The binder covers a surface made mostly of β-strands, with both nonpolar and polar side chains, on the chemotaxis protein CheW from Litoribrevibacter. All structures and binding changes described here are computational predictions, not observations.

Target: MAENNSDGQWLSFIIADECYVHDVTYIKSIVLYDVPQEVPGAIDGMEGILNVRGEAISIFSGRRVLGIPAGEPNDQWRIILFDYPGGSFGIIVDAVDSLVNFSERDIDRNSQQSESELIQGTIHFDQRLMIVLDCGKACVRWLNE

Starting minibinder: RRRRRRVEADEILLTARNSNGPYLFLIEDPDGTLVPYPVRARPGETEEEAARRALREYRRARQ

Folding the sequences together gives this model.
């Protein structure tokens, strides 16, 4: 069980007016949005490649991987860069929100019956409903194609 | 391998704190990149002192 974010620290961010949170453990950095270079044969959700400080990183659209219609880029868009042992990748989000603390025990997992490993559940925090994501579980499919 | 950059740039720190765990700071690089930087507080160290130590450590590591 890779559940043990013992410090309870999460990054909150916005995609299509919904608030999401992700465990910070494997977040390497967050960069300003730039248009990824398209690559032939990209899987669904992949926008392309960006060279970030000399490293070529596969970039996925947060909207597309969640099945949400495309938006227009703006100056709030960011790319969250993850550096997992199984591979590195970036996720485009509409905005970065804040850092928040909560226990994994507070996550409501009973409402989640998704076949996707991406959505883990929900939590109410600071009077907002937040959707808990685990991009690390999802990236096995993304990076193995 | 000396530091040749000015000591201070505009930096934004966002903080989350666990009651018994490390602080987590988001440190902004001059190019606008945000980098998570966890820091365990030392005995008697305030959040502000921990933040300043985190910045110094981060800048040194980036040389």
């Amino acid at each position: 069980m890779a559940e043990n974010n013992s410090d309870g620290q999460w990054l909150s961010f916005i995609i299509a007016d919904e608030c999401y949170v992700h465990d910070v453990t494997y977040i390497k950095s967050i960069v300003l949005y730039d248009v990824p270079q398209e690559v032939p044969g990209a899987i669904d959700g992949m926008e392309g490649i960006l060279n970030v400080r000399g490293e070529a990183i596969s970039i996925f659209s947060g909207r597309r991987v969640l099945g949400i219609p495309a938006g227009e880029p703006n100056d709030q868009w960011r790319i969250i860069l993850f550096d997992y042992p199984g591979g590195s990748f970036g996720i485009i989000v509409d905005a970065v929100d804040s850092l928040v603390n909560f226990s994994e025990r507070d996550i409501d997992r009973n409402s989640q019956q998704s076949e996707s490993e991406l959505i883990q559940g929900t939590i109410h925090f600071d009077q907002r409903l937040m959707i808990v994501l685990d991009c690390g579980k999802a990236c096995v499919r993304w990076l193995n194609e | 391998r000396r530091r040749r950059r000015r000591v201070e740039a505009d930096e934004i720190l966002l903080t989350a704190r666990n009651s018994n765990g490390p602080y987590l700071f988001l440190i902004e690089d001059p190019d606008g990149t945000l980098v998570p930087y966890p820091v365990r507080a030392r005995p008697g160290e305030t959040e502000e002192e921990a933040a300043r130590r985190a910045l110094r450590e981060y800048r040194r590591a980036r040389q």

Target residues are marked as CheW's; all others belong to the binder.

What comes of changing Tyr23 to Asp, Leu34 to Val, Val35 to Ala and Arg40 to Gln? Leu34, on the third strand, pairs backbones with CheW's Ile30 and rests against it. Tyr23 grazes CheW's Gln9, Val35 grazes CheW's Lys28 and Ser29, and Arg40 has no lasting contact. The mutant is predicted to bind more weakly than the start. It has no reliable placement, leaving the cause unclear.

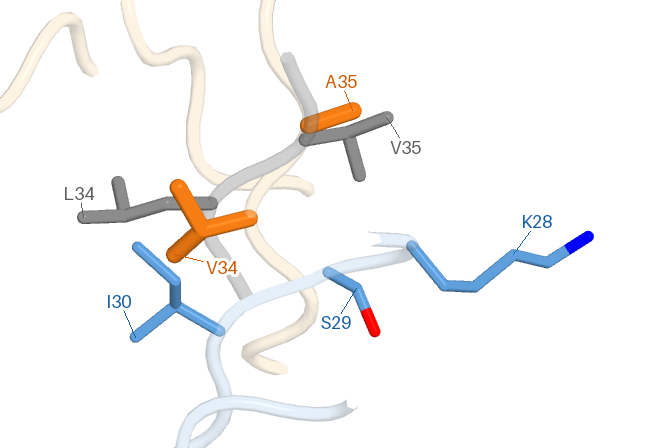
Leu34 to Val and Val35 to Ala near CheW's Lys28, Ser29 and Ile30, with old side chains gray, new ones orange and target residues blue. Dashes in these pictures mark polar contacts in a single prediction; the discussion ignores those that don't recur across predictions.

What about Leu14 to Ile, Pro22 to Ala, Leu34 to Val and Arg40 to Lys? First-strand Leu14 brushes CheW's Leu99, and the backbone of second-strand Pro22 hydrogen-bonds to CheW's Gln9. The set is predicted to weaken binding relative to the start, again without a dependable pose. Both mutants shorten Leu34, a possible shared cause.

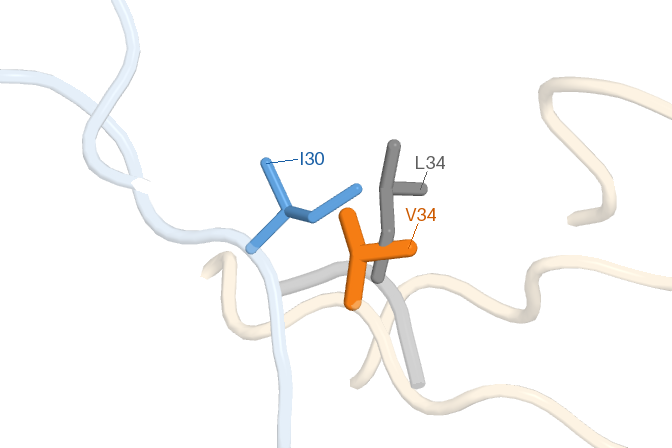
Leu34 to Val beside CheW's Ile30.

How do Ala16 to Ile and Leu34 to Ile fare? First-strand Ala16 just reaches CheW's Asn101, while Leu34 lies on CheW's Ile30. This mutant is predicted to bind more weakly than the start. Its contacts are uncertain, but isoleucine, like valine, branches near the backbone and may fit position 34 poorly.

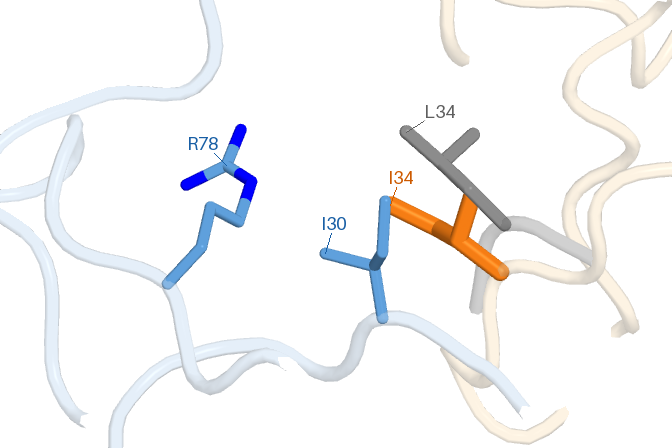
Leu34 to Ile near CheW's Ile30 and Arg78.

What follows from Leu14 to Ser and Leu24 to Ile? Leu14 only skims CheW's Leu99, whereas second-strand Leu24 sits against CheW's Gln9, Val24 and Leu99. The pair is predicted to strengthen binding greatly and becomes the best design so far. Ser14 nestles against CheW's Ser98 and Leu99, hydrogen-bonding to the latter's backbone, while Ile24 retains CheW's Gln9 and Leu99. A small hydroxyl side chain may let the first strand approach closely, though neither replacement is tested alone.

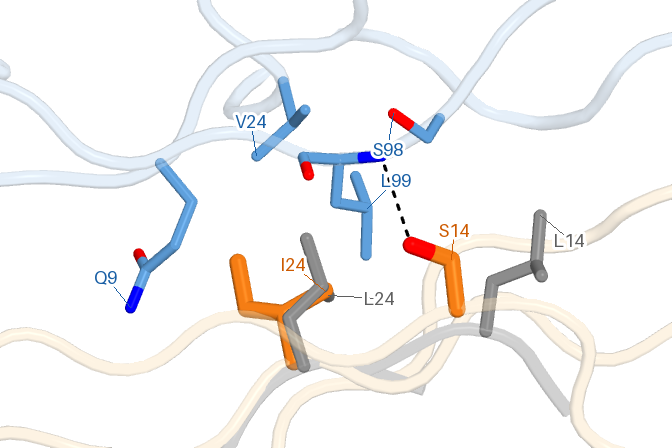
Leu14 to Ser and Leu24 to Ile with CheW's Gln9, Val24, Ser98 and Leu99.

On that background, what do Ser14 to Met, Arg17 to His, Gly32 to Ala and Leu34 to Lys do? Ser14 holds CheW's Leu99, and Arg17's backbone bonds to CheW's Asn101. Gly32 brushes CheW's Ile30 and Leu32, and Leu34 covers CheW's Ile30 and Val96. The mutant is predicted to bind far more weakly and cannot be placed reliably. Losing the hydroxyl and putting charge on a nonpolar patch could both contribute.

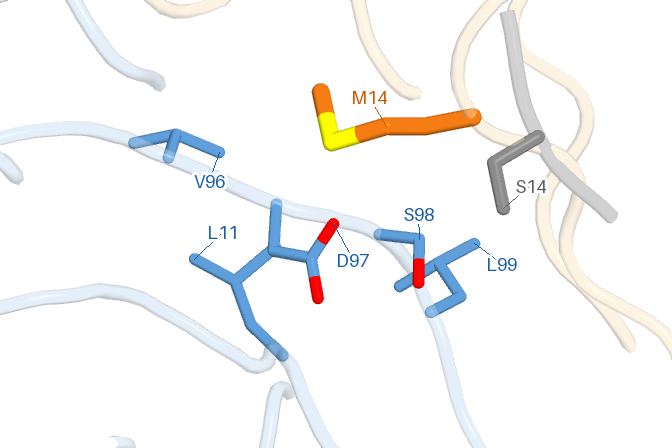
Ser14 to Met, overlaid on the earlier pose, with CheW's Leu11 and Val96 through Leu99.

And Ser14 to Tyr with Arg17 to Leu? The old residues hydrogen-bond to CheW's Leu99 and Asn101, respectively. These replacements are predicted to weaken binding sharply. No trustworthy pose emerges, but tyrosine may be too large for serine's place.

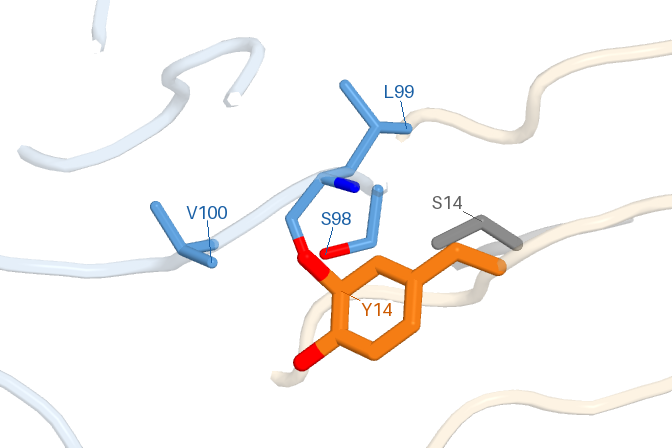
Ser14 to Tyr beside CheW's Ser98, Leu99 and Val100.

What happens with Ala16 to Leu and Asn18 to Trp? Ala16 now rests on CheW's Gln9 and Leu99, while Asn18 meets CheW's Asp7 and hydrogen-bonds to CheW's Asn101. The mutant is predicted to bind much more weakly. Its placement is unresolved; the added bulk plausibly pushes the first strand away.

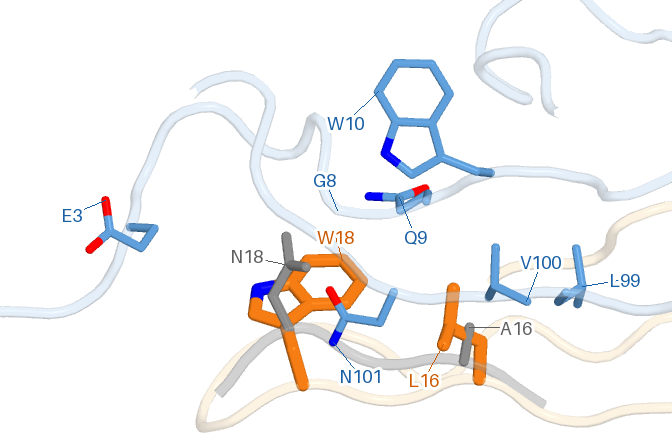
Ala16 to Leu and Asn18 to Trp near CheW's Gln9, Trp10, Leu99 and Asn101.

How does the second strand take Pro22 to Ile and Phe25 to Trp? Pro22 bonds through its backbone to CheW's Gln9, and Phe25 scarcely reaches CheW's Leu99. The pair is predicted to weaken binding greatly. Both contacts persist, so they do not explain the loss.

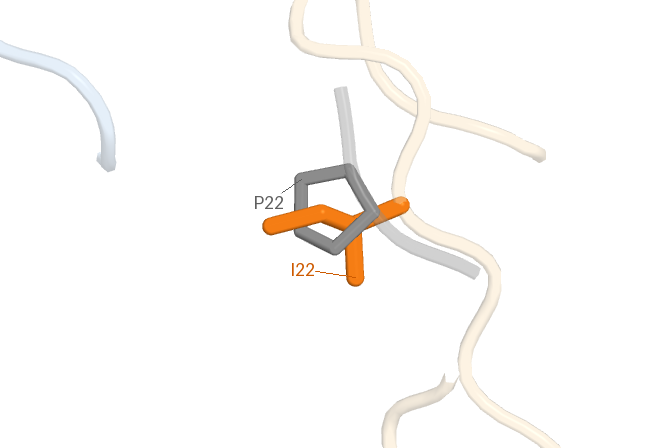
Pro22 to Ile, with no target residue close enough to draw.

What of Arg1 to Asn, Arg4 to Pro, Arg17 to Lys and Asn18 to Ala? The first two, in the N-terminal loop, have no stable partner. Arg17 and Asn18 bond to CheW's Asn101, and Asn18 also touches CheW's Asp7. The mutant is predicted to bind more tightly, and all four replacements are kept. Lys17 preserves the backbone bond, while Ala18 trades asparagine's contacts for packing against CheW's Gln9. A methyl group may fit this close approach better, though its contribution is not isolated.

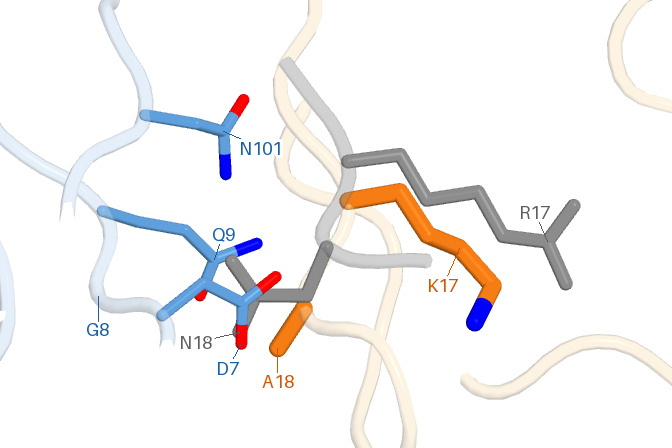
Asn18 to Ala and Arg17 to Lys with CheW's Asp7, Gly8, Gln9 and Asn101.

Where do Ala18 to Gln, Ser19 to Ala, Phe25 to Leu and Val35 to Trp lead? Ala18 lies against CheW's Gln9; the others lightly touch CheW's Asp7, its Leu99, and its Lys28 and Ser29, respectively. The mutant is predicted to bind far more weakly than the best design so far. Gln18 still meets CheW's Gln9 and Trp35 leans on CheW's Ser29 and Arg53, but Ala19 loses contact and Ser14 stops packing against CheW's Leu99. The larger residues may shift the first strand.

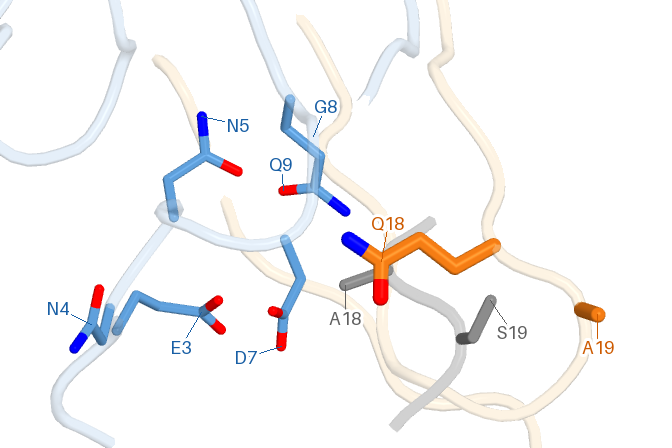
Ala18 to Gln and Ser19 to Ala near CheW's Asp7, Gly8 and Gln9.

What is the effect of Arg2 to Leu and Pro22 to Leu? Arg2 has no regular partner, and Pro22's backbone bonds to CheW's Gln9. Together they are predicted to weaken binding. Leu22 keeps that bond and Leu2 stays free, so proline may matter for shaping the binder's own backbone.

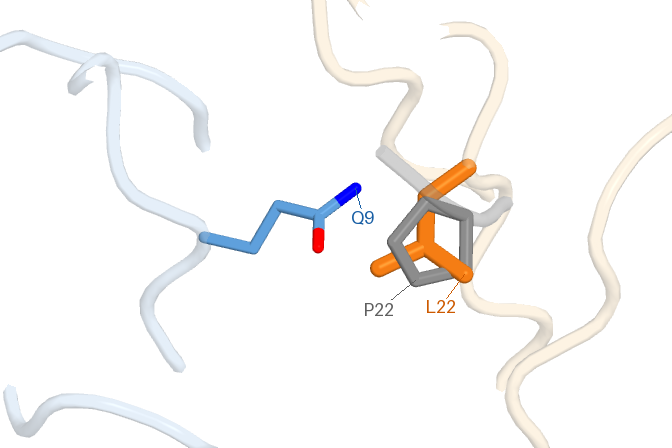
Pro22 to Leu beside CheW's Gln9.

How about Ala16 to Tyr and Leu26 to Ile? Both old residues press on CheW's Leu99, and Ala16 also meets CheW's Gln9 through packing and a backbone hydrogen bond. The mutant is predicted to bind much more weakly and lacks a credible pose. Crowding at position 16 would fit the isoleucine and leucine results there too, though each had a companion replacement.

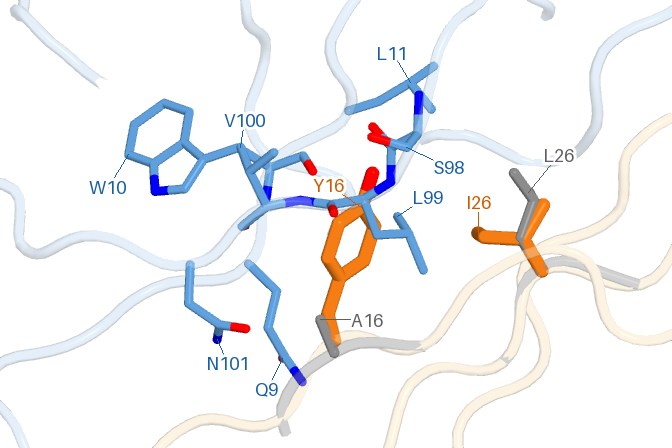
Ala16 to Tyr and Leu26 to Ile, overlaid on the earlier pose, near CheW's Gln9, Leu11 and Leu99.

What do Ser14 to Ala and Leu34 to Glu bring? Ser14 engages CheW's Ser98 and Leu99, and Leu34 spans CheW's Ile30 and Val96. The pair is predicted to weaken binding substantially. Ala14 touches only CheW's Leu99, without the hydrogen bond. Glu34 keeps CheW's Ile30 and gains a salt bridge to CheW's Arg78, but loses CheW's Val96. The charge pair apparently cannot repay those losses.

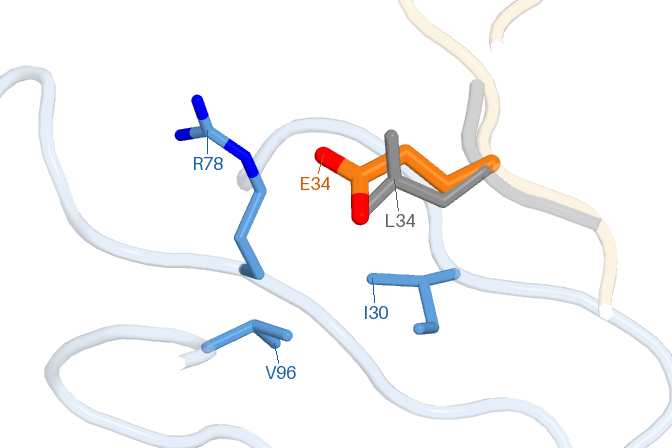
Leu34 to Glu with CheW's Ile30, Arg78 and Val96.

What results from Arg2 to Leu and Asp10 to Pro? Both sit in loop regions without persistent target contact. The mutant is predicted to bind more tightly and becomes the best design so far. Neither new residue engages CheW, so their contacts offer no explanation. Proline might stiffen the approach to the first strand.

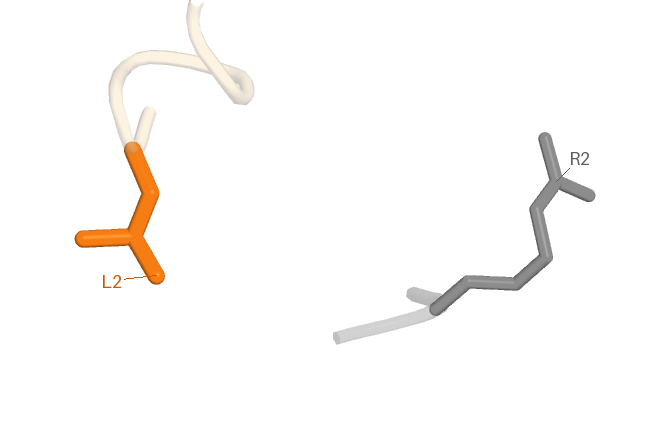
Arg2 to Leu, with the old binder overlaid on the new pose and no target residue near enough to draw.

How do Arg3 to Pro and Thr15 to Ala compare? Loop residue Arg3 rests on CheW's Asp75, near the like-charged Arg78 of CheW, while Thr15 grazes CheW's Leu99. The replacements are predicted to weaken binding. Ala15 keeps its light touch but Pro3 makes no lasting contact, suggesting that arginine's contact is worth the nearby repulsion.

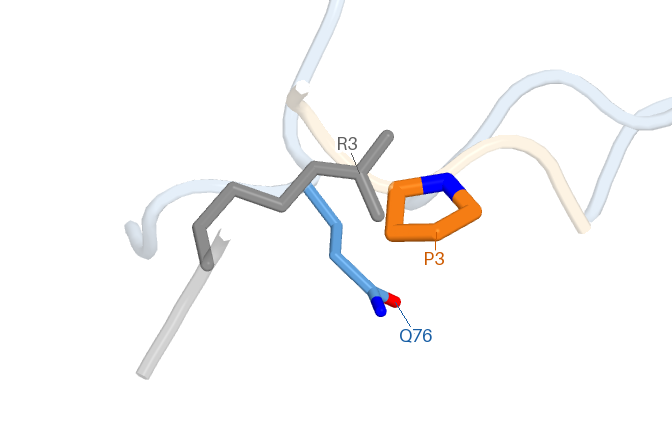
Arg3 to Pro near CheW's Gln76, with the old binder overlaid on the new pose.

And Arg3 to Met, Ser14 to Thr, Phe25 to Thr and Val35 to Met? Arg3 meets CheW's Asp75, Ser14 holds CheW's Ser98 and Leu99, and the other two make glancing contacts. The mutant is predicted to bind far more weakly. Met35 settles on CheW's Ser29, but Met3 and Thr25 lose touch. Thr14 contacts CheW's Leu99 without the hydrogen bond, perhaps because its extra methyl misdirects the hydroxyl.

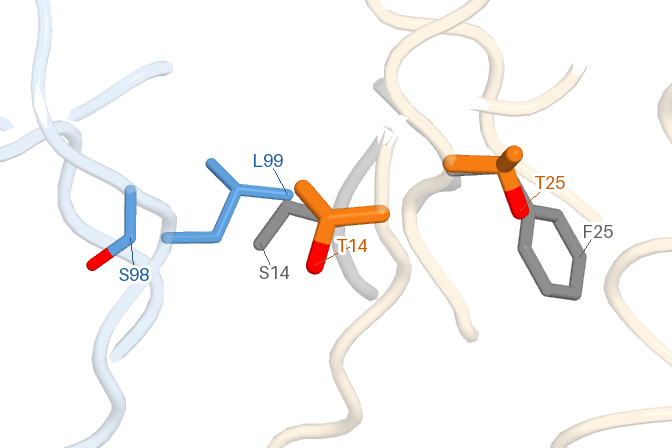
Ser14 to Thr and Phe25 to Thr beside CheW's Ser98 and Leu99.

The best design overall carries Arg1 to Asn, Arg2 to Leu, Arg4 to Pro, Asp10 to Pro, Leu14 to Ser, Arg17 to Lys, Asn18 to Ala and Leu24 to Ile. It is predicted to bind far more tightly than the start, with a confidently modelled interface.

Its sequence: NLRPRRVEAPEILSTAKASNGPYIFLIEDPDGTLVPYPVRARPGETEEEAARRALREYRRARQ

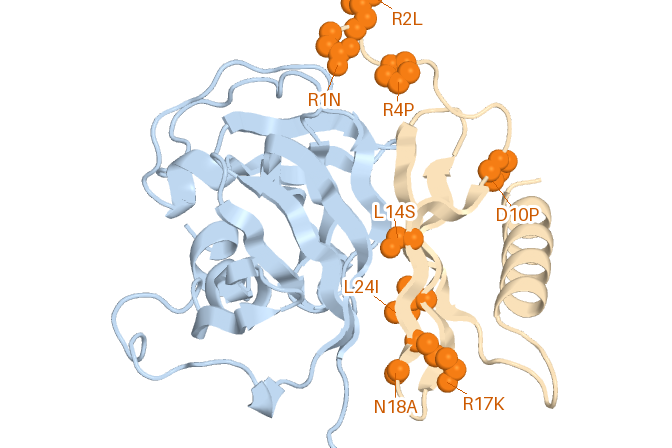
The final complex, with CheW pale blue, the binder pale orange and side chains that differ from the start as orange spheres.

What, then, does CheW want from a binder? The predictions favor small first-strand side chains facing CheW's Gln9 and Leu99: serine at 14 to reach the target's backbone, and alanine at 16 and 18. They favor nonpolar Ile24 and Leu26 over CheW's Leu99, and Leu34 over CheW's Ile30 and Val96. Backbone hydrogen bonds from Ala16, Lys17, Pro22 and Leu34 support this packing, and Arg3 reaches CheW's Asp75. They disfavor bulk at 14, 16 and 18, replacing Pro22, and charge or β-branching at 34. Because every mutant combines replacements, each single-position preference remains an inference.